# Redesigning a minibinder against ATP synthase subunit delta

The starting design is a helical minibinder of 73 residues that rests its second and third helices against the target, ATP synthase subunit delta from Alphaproteobacteria.

Starting binder: MEEELRKIAEKYLSPEQTEAFMKFFRIWKKKTGKNDIETLSDMIEAYFPPWAPFSKAARELYKALKRALKELS

Target: MKTSKNKISRILALAFFESERKEKIRRQYLLALQKIVFMIDQAPKFYSFLVSPMFSIEEKEVFFSISKTPKSVLFFLRLIIENKMISHLKEITNHYEELLYASLGKTKATVTVAHSYDISKSMEELLSKKLEKLIQKKAQFIFEIDPTILGGFQLETSDFYLDSSLKKTLADMRNSL

Backbone model:
Amino acid sequence: MKTSKNKISRILALAFFESERKEKIRRQYLLALQKIVFMIDQAPKFYSFLVSPMFSIEEKEVFFSISKTPKSVLFFLRLIIENKMISHLKEITNHYEELLYASLGKTKATVTVAHSYDISKSMEELLSKKLEKLIQKKAQFIFEIDPTILGGFQLETSDFYLDSSLKKTLADMRNSL
Amino acid sequence: MEEELRKIAEKYLSPEQTEAFMKFFRIWKKKTGKNDIETLSDMIEAYFPPWAPFSKAARELYKALKRALKELS
């Protein structure tokens, strides 16, 4: 069930990605999708409005005309709404973002750290010099905070995972005894 | 109240966007059965989450709609 939802999200993201080849326009579509996902997550009535059968698809499109949402994004959203897949839109948008960065020779690299103040200076320099050389690709770094790793960092891309956290170091020491 | 809302919307939106805003206000009222104040409140919540980063124009529209809502309630 969850596996088939993830597969459908990848298929839809790829289809929308292939509908436009110009980087500048793809960036505009990504930003529009990200804004809609943000509104779904944060707006009290927006998600309810999008999934409500009370409003026709045409009436929902009037709402998006107020914000000048790109026509191709509106068409895509219409398909998502008609197929009752709004709950997948966040996954679809994340896959679209990955496709865009891959087309630019970049990979999305998520860096998890224990505290926000651990990132600001020497960690970024270290990551730039070592990780891009190691993965032999340019990276777009996204930072996340998880205090449970205690210290250090974790790095994840679609193809690569490195755990250099204090949590792992302590676990390895325990197991080696 | 529609005339006041149109005047506010016209300050920040193009003519086409303004007509879409006013059309949506009427649709929302009709479908929900709510009055003008309740409809404006719902539209503000649906359009402007309180912590979203917005353009300067969108933030000014939000402030103007919030002021109008306070004055009418």

The binder's helix 2 covers a hydrophobic patch formed by target F49, F55, V62, F63 and I66, with target E59 at its edge. Helix 3 reaches target F38 and F63 and makes salt bridges with target K45. All structures and changes in binding described here are predicted by computation, and none is measured.

## I27K

Binder I27, in helix 2, lies against target F55, E59 and V62. How does a lysine fare there?

The result is a large predicted loss, and the starting design remains the baseline. The variant cannot be placed reliably on the target. Lysine could in principle pair with E59, but burying a charge beside F55 and V62 probably costs more than that pairing returns.

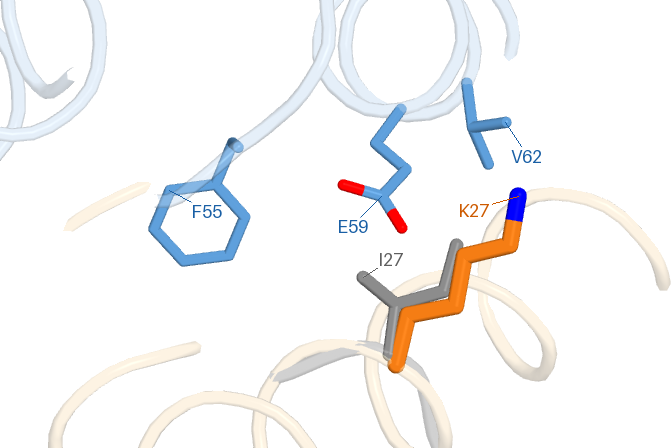
I27K laid onto the earlier design's pose, with the old side chain gray, the new one orange and target F55, E59 and V62 blue. In every panel, a dashed line is a polar contact in that particular model; a bond that most other predictions lack is treated as absent in the text.

## Y47F

Binder Y47, in helix 3, touches target F63. What happens when its ring loses the hydroxyl group?

The mutation is expected to enhance affinity, and this design becomes the baseline. Binder F47 keeps the contact with F63 and adds target F46 and F49. A hydroxyl is costly to bury without a hydrogen-bond partner, so the plain ring probably settles more easily into this aromatic cluster.

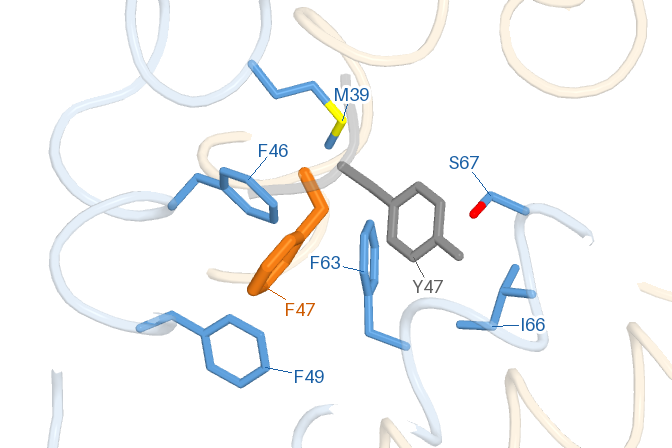
Y47F among target residues including F46, F49 and F63.

## Q17E/A46W/P50H/F54W

Binder Q17, in helix 2, hydrogen-bonds to the backbone of target I66 and touches target K68. In helix 3, A46 meets target K45, P50 meets target M39 and A43, and F54 meets target K35 and F38. What comes of a new charge and three larger side chains?

The design comes out behind in the prediction and is set aside. Binder E17 gains a salt bridge with K68 but gives up the hydrogen bond. H50 adds target Q42, while the tryptophans find no new partners, and binder D42 loses its salt bridge with K45. The lost polar contacts or the added bulk may be responsible, but no single mutation can be blamed.

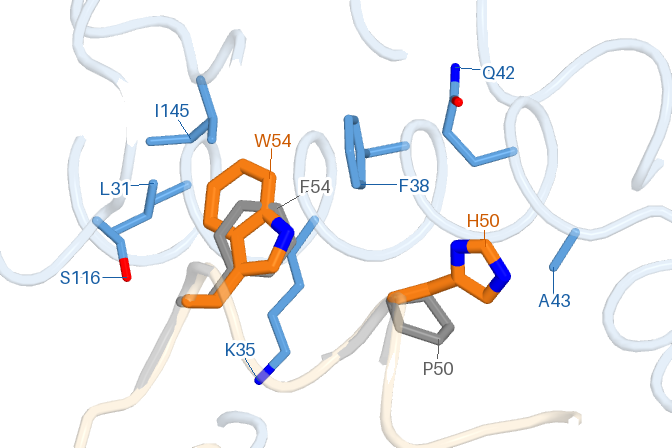
P50H and F54W, with the old binder laid onto the new pose, near target K35, F38, Q42 and A43.

## F24L/P49K/K66L/R67E

Binder F24, in helix 2, contacts target F49, V62, F63 and I66. Binder P49 in helix 3, and K66 and R67 in helix 4, have no lasting contact with the target. How does changing all four affect the prediction?

It brings a large predicted gain, and all four mutations join Y47F in the baseline. Binder L24 touches only F63 and I66, and the other new residues stay off the target. Binder Q17 and F48 now lean on target I66, and D42 on target K45, while binder A20, F21 and I27 lose contact with target S65, I66 and V62, respectively. The smaller leucine may let the helices seat better, although the other mutations could contribute through the binder's own fold.

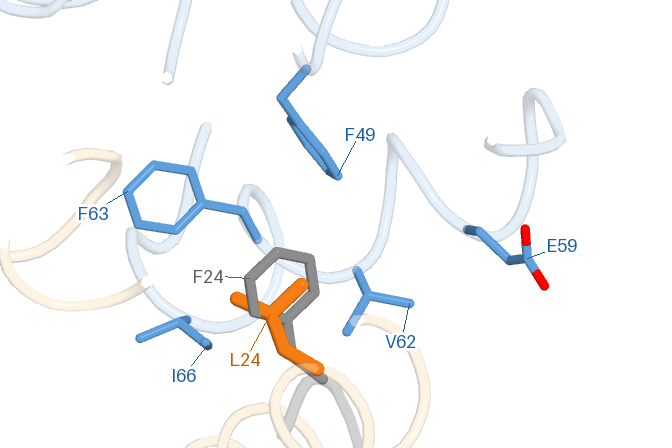
F24L beside target F49, E59, V62, F63 and I66.

## K31R/E45R/F47M/F48G

Binder K31, in helix 2, touches target M54 and F55, hydrogen-bonds to the M54 backbone and pairs with target E59. In helix 3, E45 pairs with target K45, F47 sits in the aromatic cluster, and F48 touches target I66. What follows when all four are replaced?

This design is expected to be a much weaker binder, so the baseline stands. No dependable bound structure emerges. Plausibly, binder R45 repels target K45 and the removal of two rings strips hydrophobic surface from helix 3, but these effects cannot be separated.

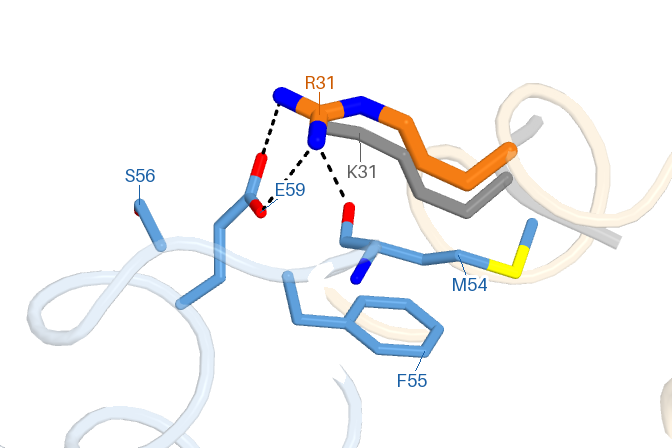
K31R near target M54, F55, S56 and E59.

## K49G

Binder K49 has no regular partner on the target. Does removing its side chain matter?

Predicted affinity is about the same, and the baseline keeps K49. Glycine makes no steady contact either, though binder K34 now lies near the like-charged target K45. The lysine side chain at binder position 49 therefore seems an unlikely source of the earlier gain.

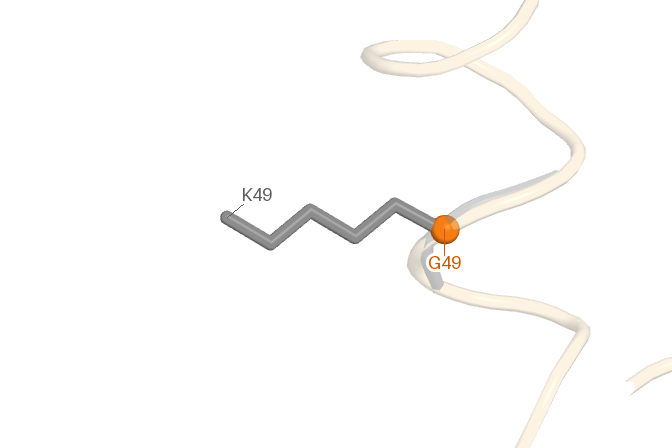
K49G, with no target residue close enough to be drawn.

## A20G/K31E/F47M/F54I

In helix 2, binder A20 touches target I66, and K31 engages target M54, F55 and E59. In helix 3, F47 meets the aromatic cluster, and F54 meets target K35 and F38. Where does this combination leave the design?

It comes out far behind in the prediction and is dropped. Its position on the target is too uncertain for contacts to be read. Binder E31 may repel target E59, while the other mutations probably thin the hydrophobic contact along both helices.

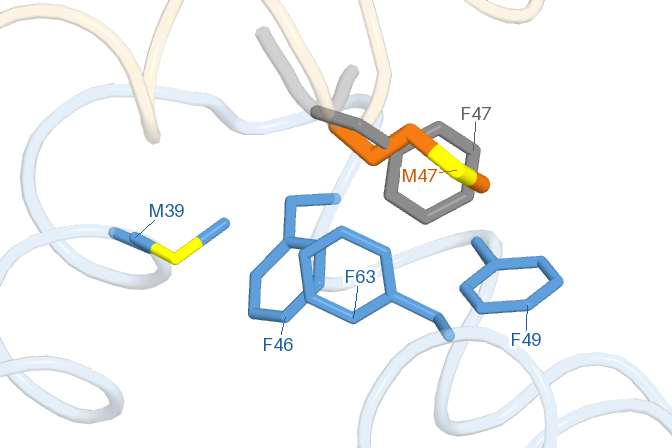
F47M with target M39, F46, F49 and F63.

## A46M

The small binder A46 rests against target K45. What does a longer, flexible side chain do here?

It is expected to reduce affinity, so alanine stays. Binder M46 reaches target F49 as well as K45, and binder F21 regains target I66. However, binder A20 parts from I66, and D42 from K45. The extra bulk seems to shift the binder, disturbing more than it adds.

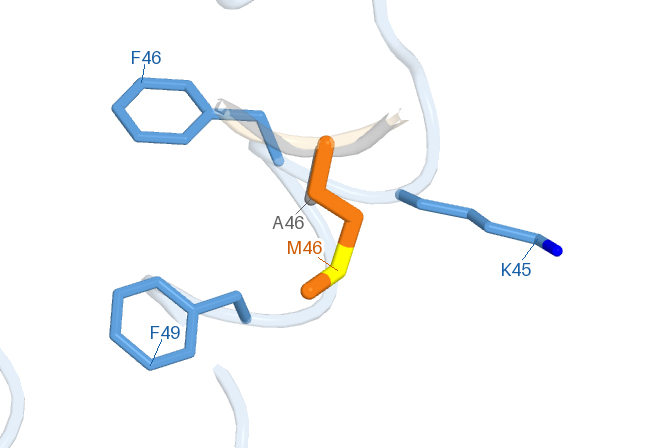
A46M next to target K45, F46 and F49.

## Q17A/A20G/A46F/F47M

Binder Q17 and A20 both touch target I66, with Q17 also bonding to its backbone and reaching target K68. Binder A46 meets target K45, and F47 occupies the aromatic cluster. How do these four mutations fare together?

The predicted loss is large, and none is carried forward. Binder A17 and G20 only graze the target, and the hydrogen bond is gone. Binder M47 misses target F46. The new phenylalanine still touches K45, but binder D42 and E45 lose their hold on that lysine, salt bridge included. Damage at several sites probably adds up.

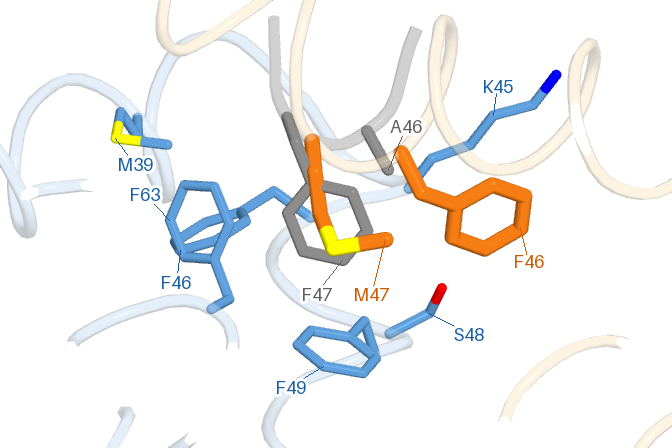
F47M and A46F near target residues including K45, F46, F49 and F63.

## F21M

Binder F21, in helix 2, only brushes target I66. What difference does methionine make?

The prediction is essentially level, and the baseline is unchanged. Binder M21 makes fuller contact with I66 while binder A20 loses its own, so one contact may simply replace another.

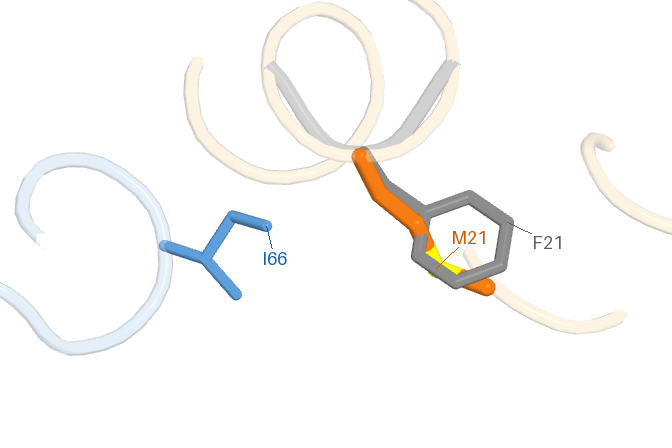
F21M beside target I66.

## D42G

Binder D42, in helix 3, lies against target K45, without a salt bridge in the baseline. What if it becomes glycine?

No real change in affinity is expected, and D42 is retained. Binder G42 hardly reaches the lysine. The aspartate's contact appears to be worth little, perhaps because binder E45 already supplies an opposite charge.

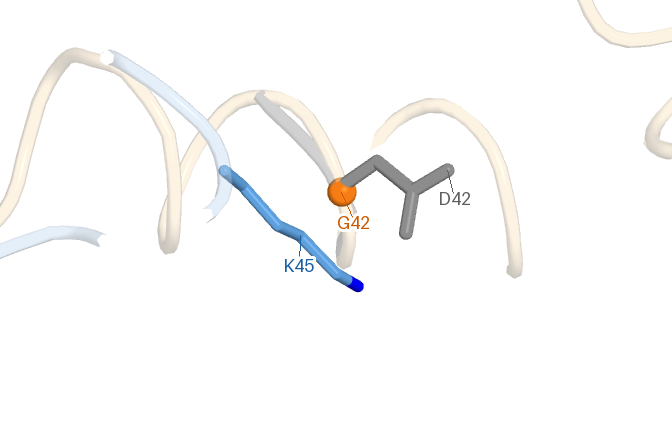
D42G beside target K45.

## L13F

Binder L13, in a loop, has only a glancing contact with target I66. Does an aromatic ring alter the picture?

The design ties with the baseline in the prediction and is not adopted. Binder F13 settles against I66, but binder Q17 loses its close packing there. As with F21M, the new contact seems to be an exchange.

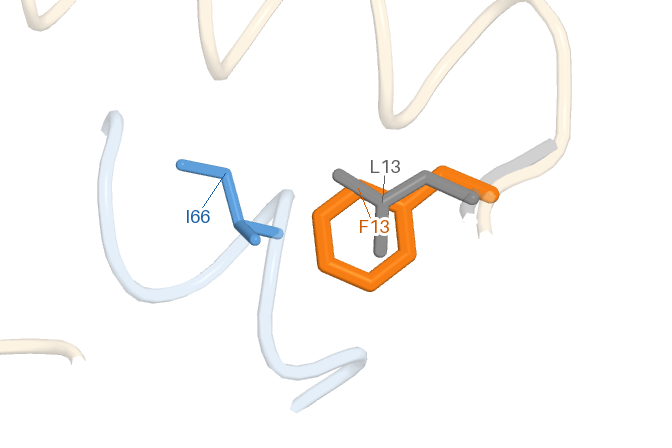
L13F near target I66.

## K31V

Binder K31 combines a salt bridge to target E59, a hydrogen bond to the backbone of target M54, and contact with M54 and F55. How does a short, nonpolar valine compare?

Expected affinity stays about the same, and the baseline keeps lysine. Binder V31 loses both polar interactions but still touches M54 and F55, and binder I27 regains target V62. The polar bonds may yield little net benefit, since water competes for the same groups.

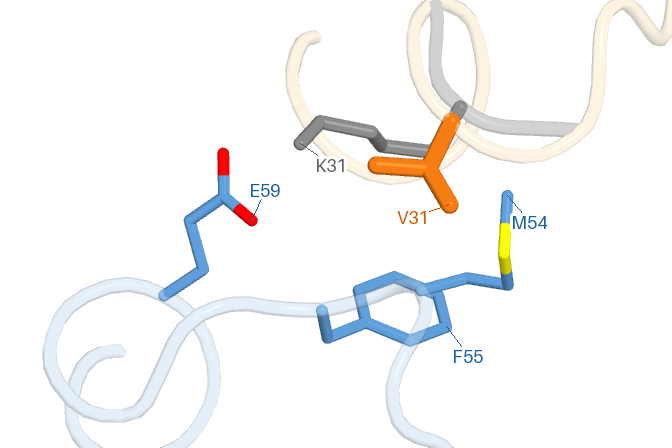
K31V with target M54, F55 and E59.

## L24F/F48M/P50S/E67R

Binder L24 touches target F63 and I66, F48 touches target I66, and P50 touches target M39 and A43. Binder E67 has no steady partner on the target. What happens when positions 24 and 67 revert and the other two change?

The design is expected to be a weaker binder and is discarded. Binder F24 recovers its broad contacts, and F21 and I27 regain target I66 and V62. Yet M48 leaves the target, S50 keeps only M39, Q17 and A20 stop pressing on I66, and D42 leaves target K45 as binder K34 approaches that like charge. This fits the idea that leucine at position 24 seats the binder better, although the accompanying mutations could also explain the loss.

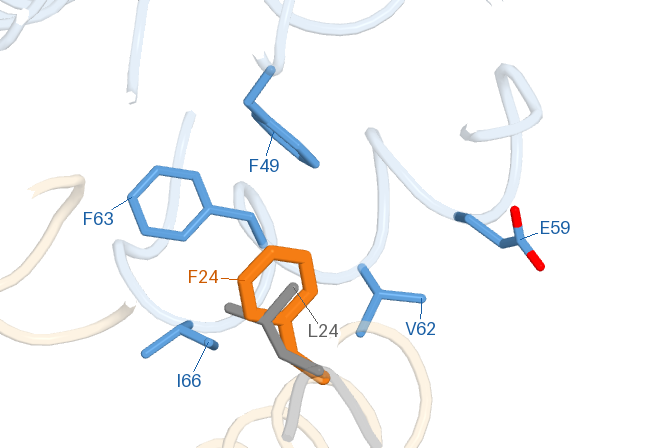
L24F among target F49, E59, V62, F63 and I66.

## K31T

Binder K31 spans target M54, F55 and E59. What is the effect of a small, polar threonine?

There is neither a predicted gain nor a loss to speak of, and the baseline holds. Like valine, binder T31 touches M54 and F55 without the salt bridge or hydrogen bond, again suggesting that both are dispensable.

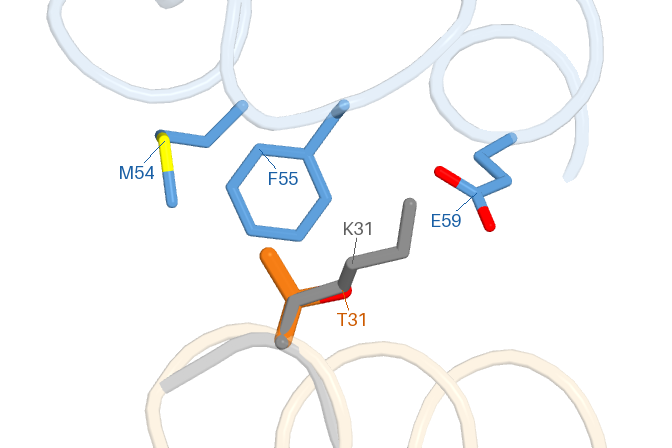
K31T near target M54, F55 and E59.

## K31R

Arginine preserves the positive charge that binder K31 offers target E59, beside target M54 and F55. How does this mutation do on its own?

It comes out about even in the prediction, so lysine remains. Binder R31 keeps the salt bridge and the nonpolar contacts, losing only the backbone hydrogen bond. The large loss with K31R/E45R/F47M/F48G therefore probably arises from the other mutations.

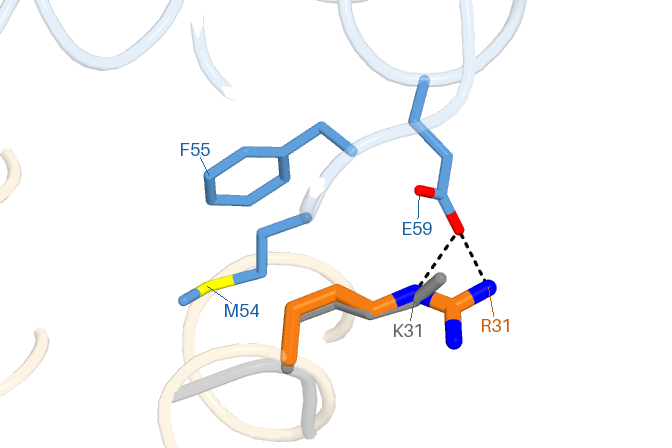
K31R beside target M54, F55 and E59.

## F21L/I27T/K31S/F47M

Binder F21 skims target I66, I27 lies on target F55 and E59, K31 engages target M54, F55 and E59, and F47 meets the aromatic cluster. What results from making all four smaller?

The combination is expected to reduce affinity sharply, and the baseline stays. Binder L21 touches I66, and L24 gains target V62. T27 hydrogen-bonds to E59 but leaves F55, S31 loses only the salt bridge, and M47 again misses target F46. Binder Q17, A20 and K23 also lose target K68, I66 and V62, respectively. Since positions 21 and 31 tolerate other single mutations, I27T and F47M are the likelier causes, though neither is tested alone.

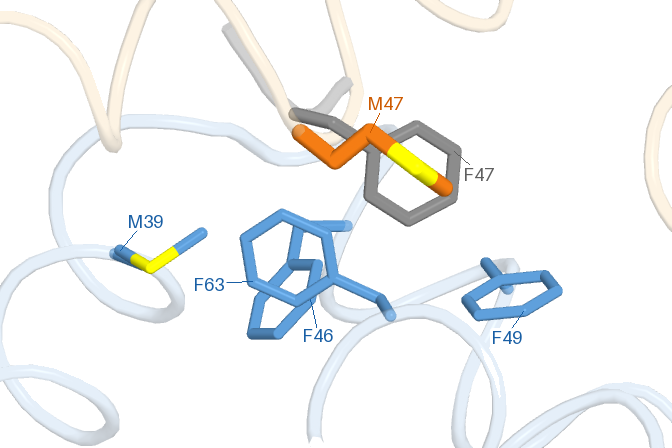
F47M among target M39, F46, F49 and F63.

## The resulting design: F24L/Y47F/P49K/K66L/R67E

The best design overall combines Y47F with F24L/P49K/K66L/R67E. It is expected to be a much stronger binder than the starting design, and its interface is predicted with confidence.

Final binder: MEEELRKIAEKYLSPEQTEAFMKLFRIWKKKTGKNDIETLSDMIEAFFKPWAPFSKAARELYKALLEALKELS

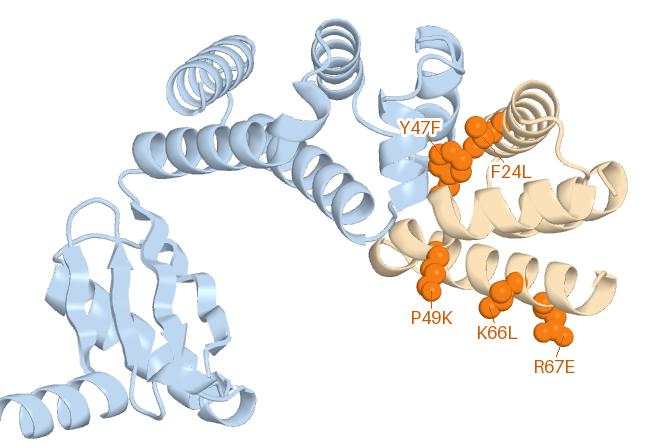
The whole final complex, with the target pale blue, the binder pale orange and the side chains that differ from the start as orange spheres.

## What this target wants from a binder

The predictions favor a well-fitted hydrophobic face across two helices. The clearest preference is for phenylalanine at binder position 47, against target F46, F49 and F63. It improves on tyrosine, and every design with methionine there falls far behind, though always alongside other mutations. Binder position 27 appears to need a nonpolar side chain such as isoleucine against target F55. Leucine is favored at position 24, on the evidence of combined mutations only, and position 46 does best with the small alanine.

Around this core, binder Q17 bonds to the backbone of target I66, E45 pairs with target K45, and F48, P50 and F54 add nonpolar contact. Designs that change them fare worse in the prediction, although their separate contributions are unknown. Binder W28 and W51 also lie against hydrophobic target residues, but no mutation tests them.

Binder positions 13, 21, 31, 42 and 49 accept the single mutations tried with little predicted effect, even when a salt bridge is lost. The predictions argue against lysine at position 27, extra bulk at 46 and loss of the ring at 47, and more tentatively against placing like charges opposite target K45 or E59.